# Side-chain replacements in a minibinder against a Knr4/Smi1-like protein

Our target was a bacterial Knr4/Smi1-like domain-containing protein.

Target sequence: MNRYELETLYTLNDPATSQAIKMLPLKWHSSYSSYIQFLELSNGLFGDEITLLEAEDIQQRNIDYEVQEYLPNFLMIGDNGGGIAILMDNKEQNIFAVGMGVMSEDSLEKISSSLEEFLLVKKGMFNY

Starting minibinder sequence: MSKARIREVFKKLLDQELAARRSLREHGLVELLDESHKKPSNYHAAGQALHAGDKEAAIEYAEKLLAEVDDPELREGLRELIRYLRQ

Modelled complex:
Amino acid sequence: MNRYELETLYTLNDPATSQAIKMLPLKWHSSYSSYIQFLELSNGLFGDEITLLEAEDIQQRNIDYEVQEYLPNFLMIGDNGGGIAILMDNKEQNIFAVGMGVMSEDSLEKISSSLEEFLLVKKGMFNY
Amino acid sequence: MSKARIREVFKKLLDQELAARRSLREHGLVELLDESHKKPSNYHAAGQALHAGDKEAAIEYAEKLLAEVDDPELREGLRELIRYLRQ
Repeated sequence: MNRYELETLYTLNDPATSQAIKMLPLKWHSSYSSYIQFLELSNGLFGDEITLLEAEDIQQRNIDYEVQEYLPNFLMIGDNGGGIAILMDNKEQNIFAVGMGVMSEDSLEKISSSLEEFLLVKKGMFNY
Repeated sequence: MSKARIREVFKKLLDQELAARRSLREHGLVELLDESHKKPSNYHAAGQALHAGDKEAAIEYAEKLLAEVDDPELREGLRELIRYLRQ
């Protein structure tokens, strides 16, 4: 996945700064590495179907929705702009959807096997 | 009504939802925040209904939101949405 491929589908930002990435938890560089690698291409993004979070927003957004309290093995990386959260798991970095405000494993739906597949092949589209 | 206009309305509603959650946490009202995880708010439910293509549910939740929101611009956006969905 590269910036040119993403630019054809999404509105991108400048890449996240090294400082913004360094402010993120150290363990995310292994557990959520595909999100970190995405930030090196674009600091979040905006698309017709989804928005991905900026490095500066992601920690507070996960606190606001208490994501790790109810879904400890997941990181909320974005949303669909209409009450559905987009999450990444910390083992295989698969992509999931869940209703915002109802953070439970029973409500999780796997929507992609990787961030690259989700963004480039599925183009941010999913059923939920 | 356009997709861009709908997303603008929901973006402003998200800002209110985030502010409300932060206020509950800031004032130590953790029990109310925990209760909010038992069912989606009217904002989340409206957005989920729109995503599913369920017009009737989206109207129901948008009408409930209209009863909760004081911002005149947000209220007008919700009325526009309801009119659009009823077509």

Every structure and outcome here was predicted by computation, and none was measured in the laboratory.

## p.Lys38Gly

The first mutant, p.Lys38Gly, ranked better than the starting design and became the current lead. Lys38, in a binder loop, had no stable partner, whereas glycine lightly brushed the target's Gly101 and Val102. Elsewhere, binder Arg7 and Gln48 gained contacts, while binder Asp34 and His37 lost hydrogen bonds. Asp34 also escaped the like charge of target Glu66. Glycine's flexibility may have let the loop settle more comfortably against the target.

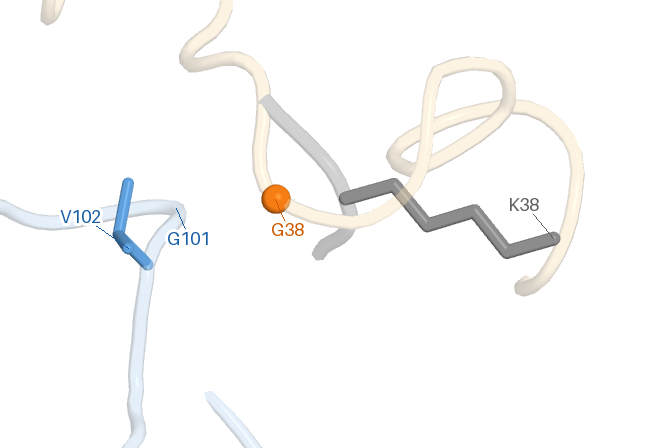
The p.Lys38Gly site beside target Gly101 and Val102, with the old residue in gray, the new in orange and target residues in blue. Here and below, any dashes link polar atoms that lie close in one sampled model; the discussion ignores those that don't recur across predictions.

## p.Glu60Asp

Next came p.Glu60Asp, which was predicted to be tolerated, ranking about level with the current lead, and was not kept. This replacement shortened an acidic side chain in the binder's fourth helix, where neither version held a steady contact with the target. Contacts shifted at binder His37 and Gln48, with no evident net effect.

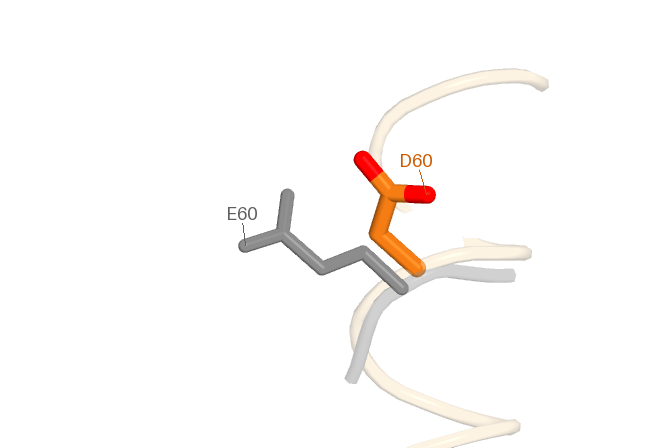
The p.Glu60Asp site, with no target residue near enough to draw.

## p.Glu17Trp

In the binder's first helix, p.Glu17Trp was predicted to be severely damaging. The glutamate had only grazed target Tyr65. With tryptophan, the complex could not be modelled reliably, so we had no new contacts to inspect. One possibility is that the bulky indole ring found no room beside the tyrosine.

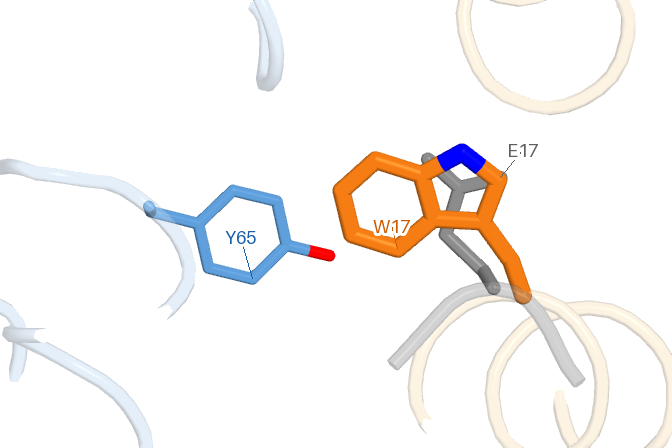
The p.Glu17Trp replacement beside target Tyr65.

## p.Arg7His

Earlier in that helix, p.Arg7His ranked far worse than the current lead. Binder Arg7 had rested against the target's Phe46 and Gly81 while hydrogen bonding to its Thr51 and to the backbone of its Gly47 and Asp48. Histidine preserved the packing but made none of those bonds. The shorter side chain probably could not reach enough of this target loop.

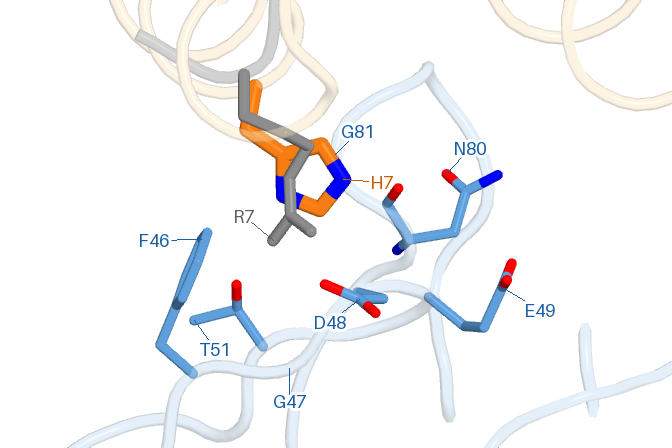
The p.Arg7His replacement among target Phe46, Gly47, Asp48, Thr51 and Gly81.

## p.Asp34Arg

The charge reversal p.Asp34Arg, in the second helix, was expected to help greatly, and it joined Gly38 in the current lead. Aspartate had made only faint contact with target Gly101. Arginine lay against target Glu66 and formed a salt bridge with it, suggesting that a positive charge suited this acidic patch better.

The changes extended further. Binder Leu14 now met target Tyr65, and binder His37 engaged target Tyr70 and the Val102 backbone, although binder His44 and Gln48 gave up some contacts.

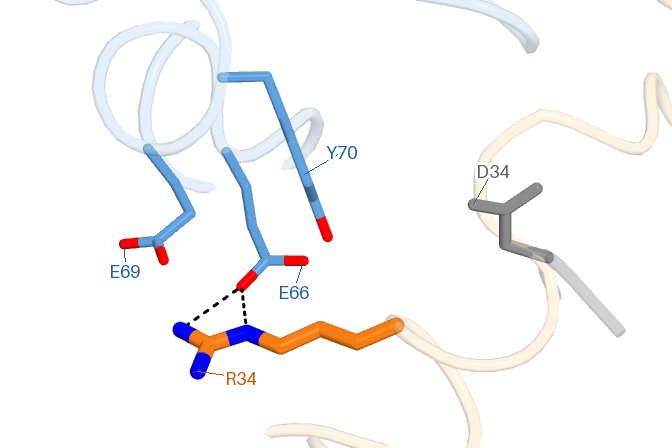
The p.Asp34Arg replacement near target Glu66, Glu69 and Tyr70, with the old binder laid onto the new pose.

## p.Arg7Thr

Back at binder position 7, p.Arg7Thr ranked worse than the current lead. Threonine still touched target Phe46, but lost arginine's packing against target Gly81 and its hydrogen bonds to the target loop. Binder Lys3 picked up a contact with target Asp48, while binder His37 lost its bond to target Val102. As with histidine, insufficient reach was a likely explanation.

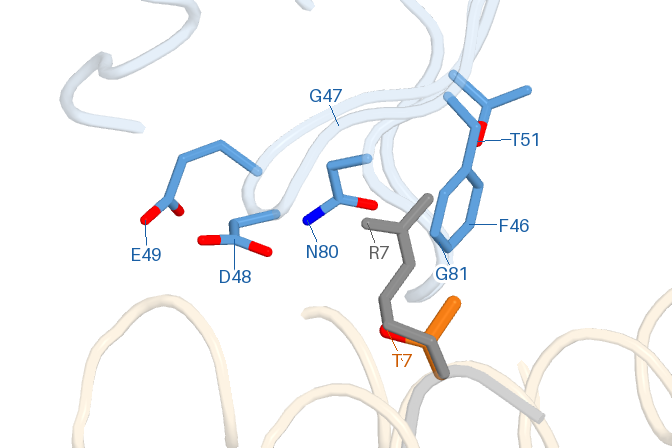
The p.Arg7Thr replacement among target Phe46, Gly47, Asp48, Thr51 and Gly81.

## p.His44Ala

In the third helix, p.His44Ala was predicted to be advantageous and was carried forward with Gly38 and Arg34. Histidine had packed against the target's Tyr65, Met100 and Gly101, hydrogen bonding to the tyrosine and to the glycine's backbone. Alanine retained only the Met100 contact.

How might we account for that? Binder Glu17 now packed against target Tyr65 and hydrogen bonded to it, and binder His37 gained packing with target Met103 while losing its Val102 bond. Removing the ring may have allowed these other residues to fit better.

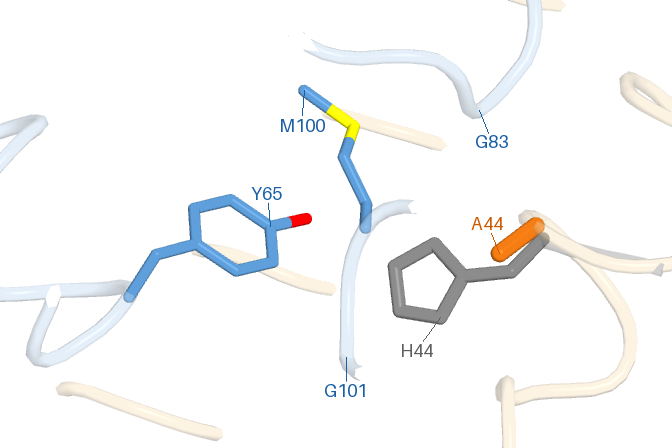
The p.His44Ala replacement with target Tyr65, Gly83, Met100 and Gly101.

## p.Gly47Ala

One helical turn along, p.Gly47Ala was expected to hurt badly. Binder Gly47 had just skimmed target Gly82, and the added methyl group packed against it. However, binder Gln48 lost its backbone hydrogen bond to that same glycine, and binder Tyr43 and Ala44 both came away from target Met100. Even a methyl group seemed enough to wedge the helix off this surface.

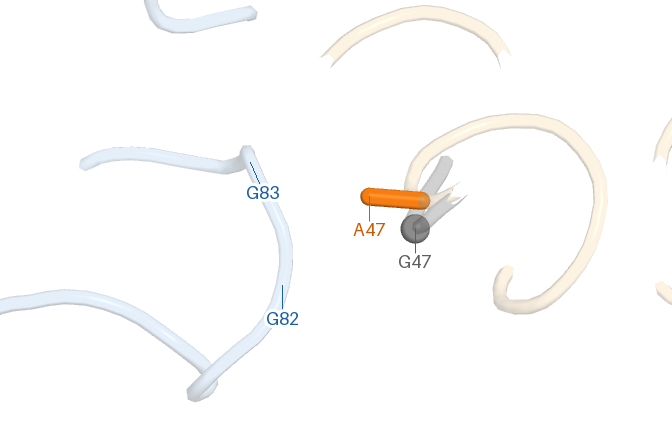
The p.Gly47Ala replacement opposite target Gly82 and Gly83.

## p.Arg22Leu

The mutant p.Arg22Leu was far inferior by the score. From the binder's first helix, Arg22 had lain against target Asp64 and formed a salt bridge with it. The leucine mutant gave no trustworthy binding arrangement. Since leucine cannot pair with a carboxylate, loss of the bridge was a plausible cause.

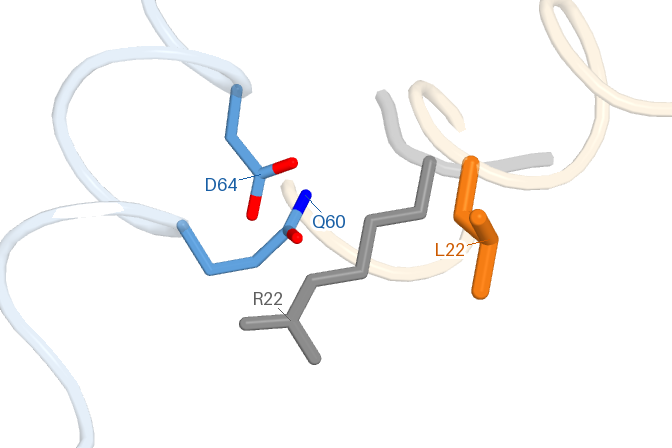
The p.Arg22Leu replacement near target Gln60 and Asp64.

## p.Lys3His

Near the binder's amino terminus, p.Lys3His left the ranking essentially unchanged, so the current lead kept its lysine. That lysine packed against target Asp48 and formed a salt bridge with target Glu49. Histidine instead hydrogen bonded to the Asp48 backbone. Either the new bond compensated, or this position contributed little to begin with.

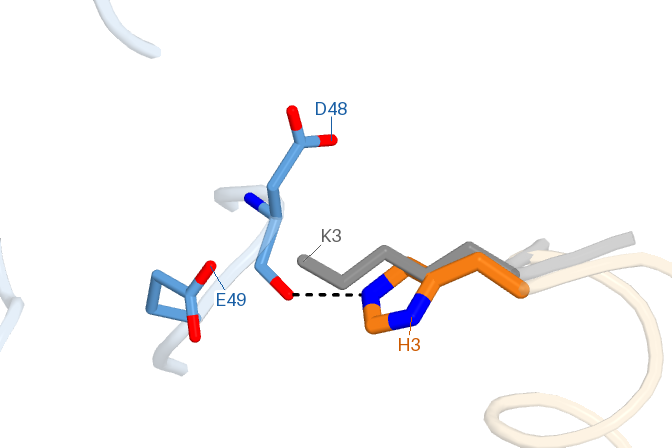
The p.Lys3His replacement beside target Asp48 and Glu49.

## p.Gln48Ser

The replacement p.Gln48Ser, in the third helix, was predicted to be damaging. Serine maintained the backbone-to-backbone hydrogen bond with target Gly82, which needs no side-chain atoms. It lost glutamine's bond to the backbone of target Gly83 and its packing against target Ile84. Although polar, serine was apparently too short to do either job.

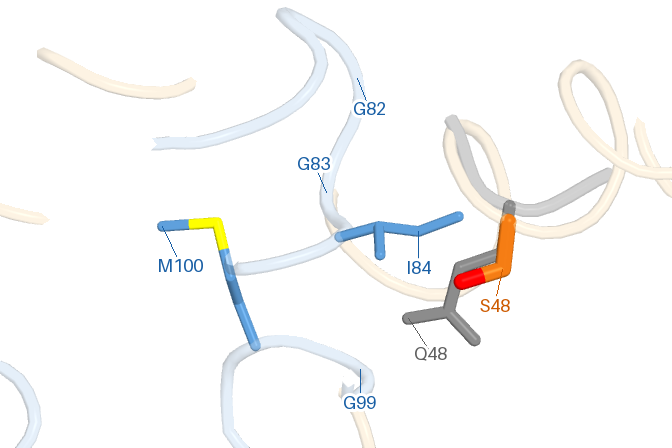
The p.Gln48Ser replacement with target Gly82, Gly83, Ile84, Gly99 and Met100.

## p.His37Arg

With p.His37Arg, the design ranked worse. In the binder loop, His37 had nestled against target Tyr70 and Met103 and hydrogen bonded to the methionine's backbone. Arginine held on to Tyr70 alone. The compact ring probably placed a packing surface and a hydrogen-bonding nitrogen in a geometry that the long, flexible arginine could not reproduce.

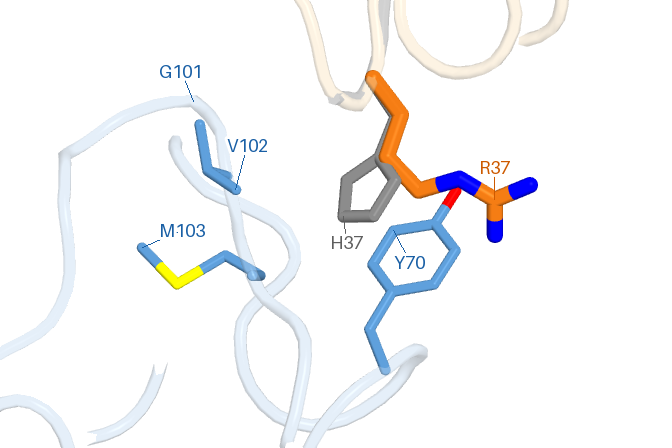
The p.His37Arg replacement with target Tyr70, Gly101, Val102 and Met103.

## p.Tyr43Thr

In the third helix again, p.Tyr43Thr ranked far below the current lead. Binder Tyr43 had covered target Gly83 and Met100 and hydrogen bonded to the Gly83 backbone, whereas threonine made no lasting contact. Binder Leu14 and Glu17 also lost their hold on target Tyr65, although binder Arg21 gained a salt bridge with target Glu66. The large aromatic side chain may therefore have supported the neighbouring interface too.

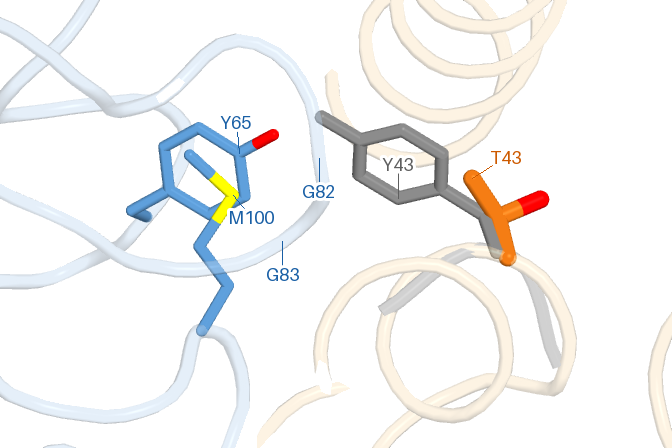
The p.Tyr43Thr replacement with target Tyr65, Gly82, Gly83 and Met100.

## p.Arg25Asn

For p.Arg25Asn, in the first helix, the predicted damage was large. Binder Arg25 had leaned on target Ile63 and paired its charge with target Glu66. The mutant's placement was too uncertain to interpret, but the short, neutral asparagine could not have supplied that salt bridge, which may explain the result.

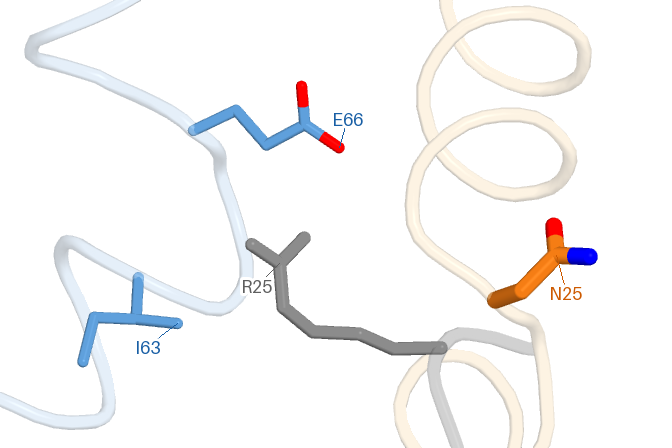
The p.Arg25Asn replacement near target Ile63 and Glu66.

## p.Arg21Ala

One turn back, p.Arg21Ala was expected to hurt substantially. Binder Arg21 had hydrogen bonded to the backbone of target Asp64 and lain along target Tyr65. Alanine scarcely reached Asp64. Binder Glu17 also lost its Tyr65 contacts, and binder Tyr43 lost its bond to target Gly83, suggesting that the arginine helped organize a wider network.

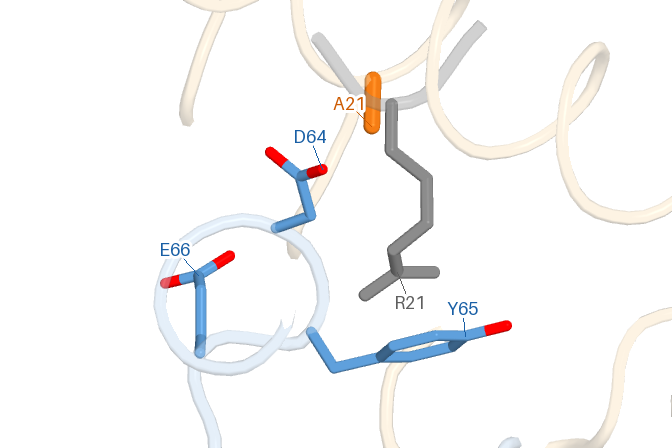
The p.Arg21Ala replacement beside target Asp64, Tyr65 and Glu66.

## p.His37Ile

The loop mutant p.His37Ile ranked far worse than the current lead. No dependable model of the complex emerged, so new contacts could not tell us why. Isoleucine is branched and nonpolar, and presumably could replace neither histidine's flat ring against target Tyr70 nor its hydrogen bond to target Met103.

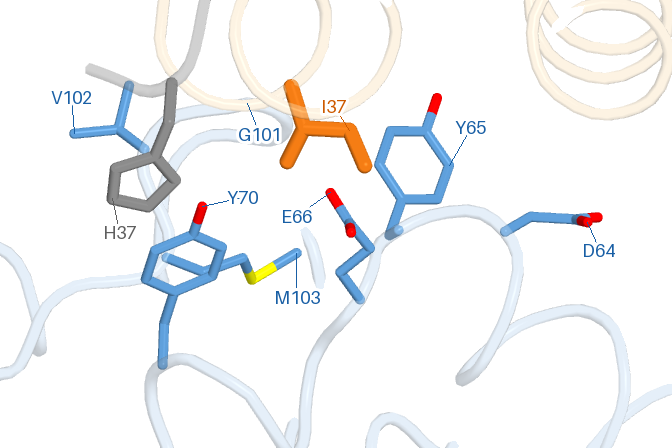
The p.His37Ile mutant laid onto the earlier design's pose, near target residues including Tyr70, Val102 and Met103.

## p.Arg7Trp

At binder position 7, p.Arg7Trp was predicted to be tolerated, roughly matching the current lead without replacing it. Tryptophan kept arginine's packing against target Phe46 and Gly81 and a hydrogen bond to the backbone of target Asp48. It lost the other bonds but added packing against target Ile50, Thr51 and Asn80. Unlike histidine and threonine, it seemed large enough to make up for lost hydrogen bonds with broader contact.

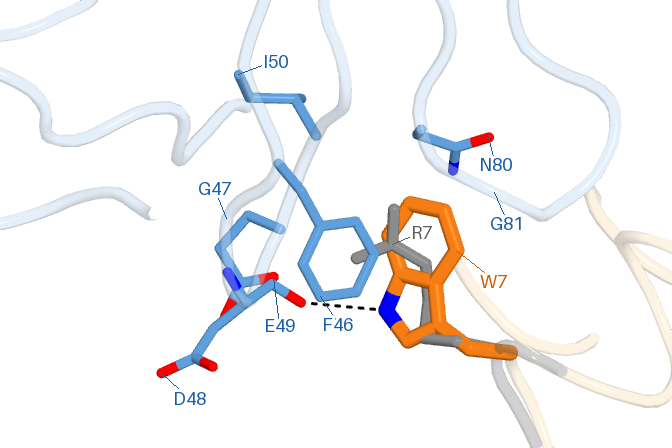
The p.Arg7Trp replacement among target Phe46, Asp48, Ile50, Asn80 and Gly81.

## p.Arg21Phe

The mutant p.Arg21Phe was greatly inferior to the current lead. Phenylalanine still packed against target Tyr65, but could not form arginine's hydrogen bond to the backbone of target Asp64. Binder Glu17 again lost Tyr65, and binder Arg7 lost target Gly81. Taken with the alanine result, this suggested that position 21 needed a polar tip as well as bulk.

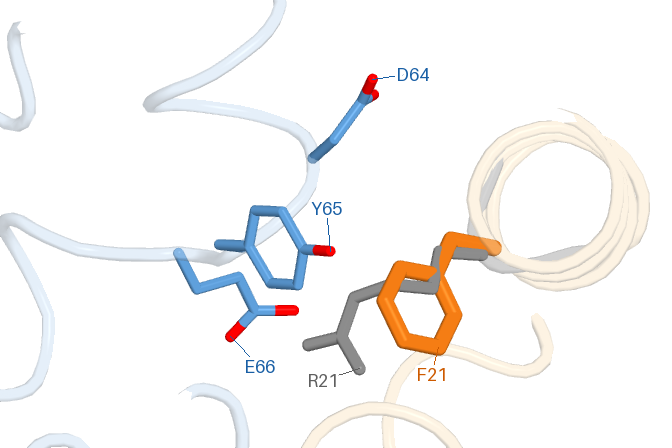
The p.Arg21Phe replacement beside target Asp64, Tyr65 and Glu66.

## p.Asp34Arg + p.Lys38Gly + p.His44Ala

The best design overall carried p.Asp34Arg + p.Lys38Gly + p.His44Ala. It ranked far better than the start, and its interface was predicted with confidence.

Final sequence: MSKARIREVFKKLLDQELAARRSLREHGLVELLRESHGKPSNYAAAGQALHAGDKEAAIEYAEKLLAEVDDPELREGLRELIRYLRQ

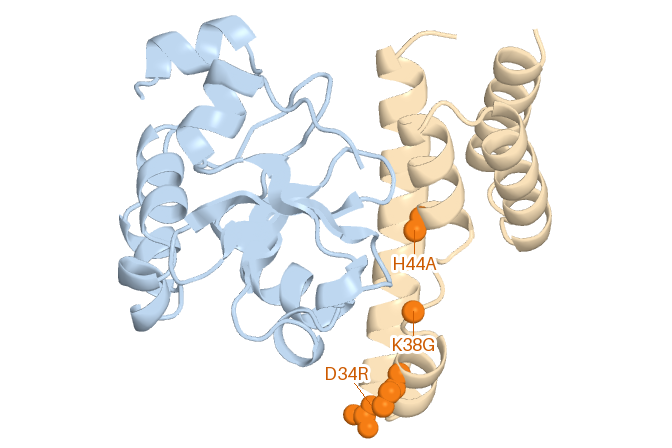
The whole final complex, with the target in pale blue, the binder in pale orange and the side chains that differ from the start as orange spheres.

So what did this target want from a binder? Along the binder's first helix, the predictions favored arginines at 21, 22 and 25, facing the target's Asp64, Tyr65 and Glu66, with binder Leu14, Glu17 and Leu18 gathered around that tyrosine. Binder position 7 did best with a large side chain able to reach the backbone of target Asp48, either arginine or tryptophan. At binder position 34, arginine was strongly preferred to aspartate, although its salt bridge was not among the final contacts.

In the binder's loop and third helix, the predictions favored a close fit to the target's backbone. His37, Tyr43 and Gln48 each combined packing with a hydrogen bond to that backbone, while small residues suited positions 38, 44 and 47. Binder Gly38 ended up bonded, backbone to backbone, with target Gly101. Binder Phe10, Pro40 and His51 also made contacts but were never varied.

The changes to avoid, by these predictions, were added bulk at binder positions 17 and 47, shorter side chains at 7, 43 and 48, and the loss of His37 or of the arginines at 21, 22 and 25.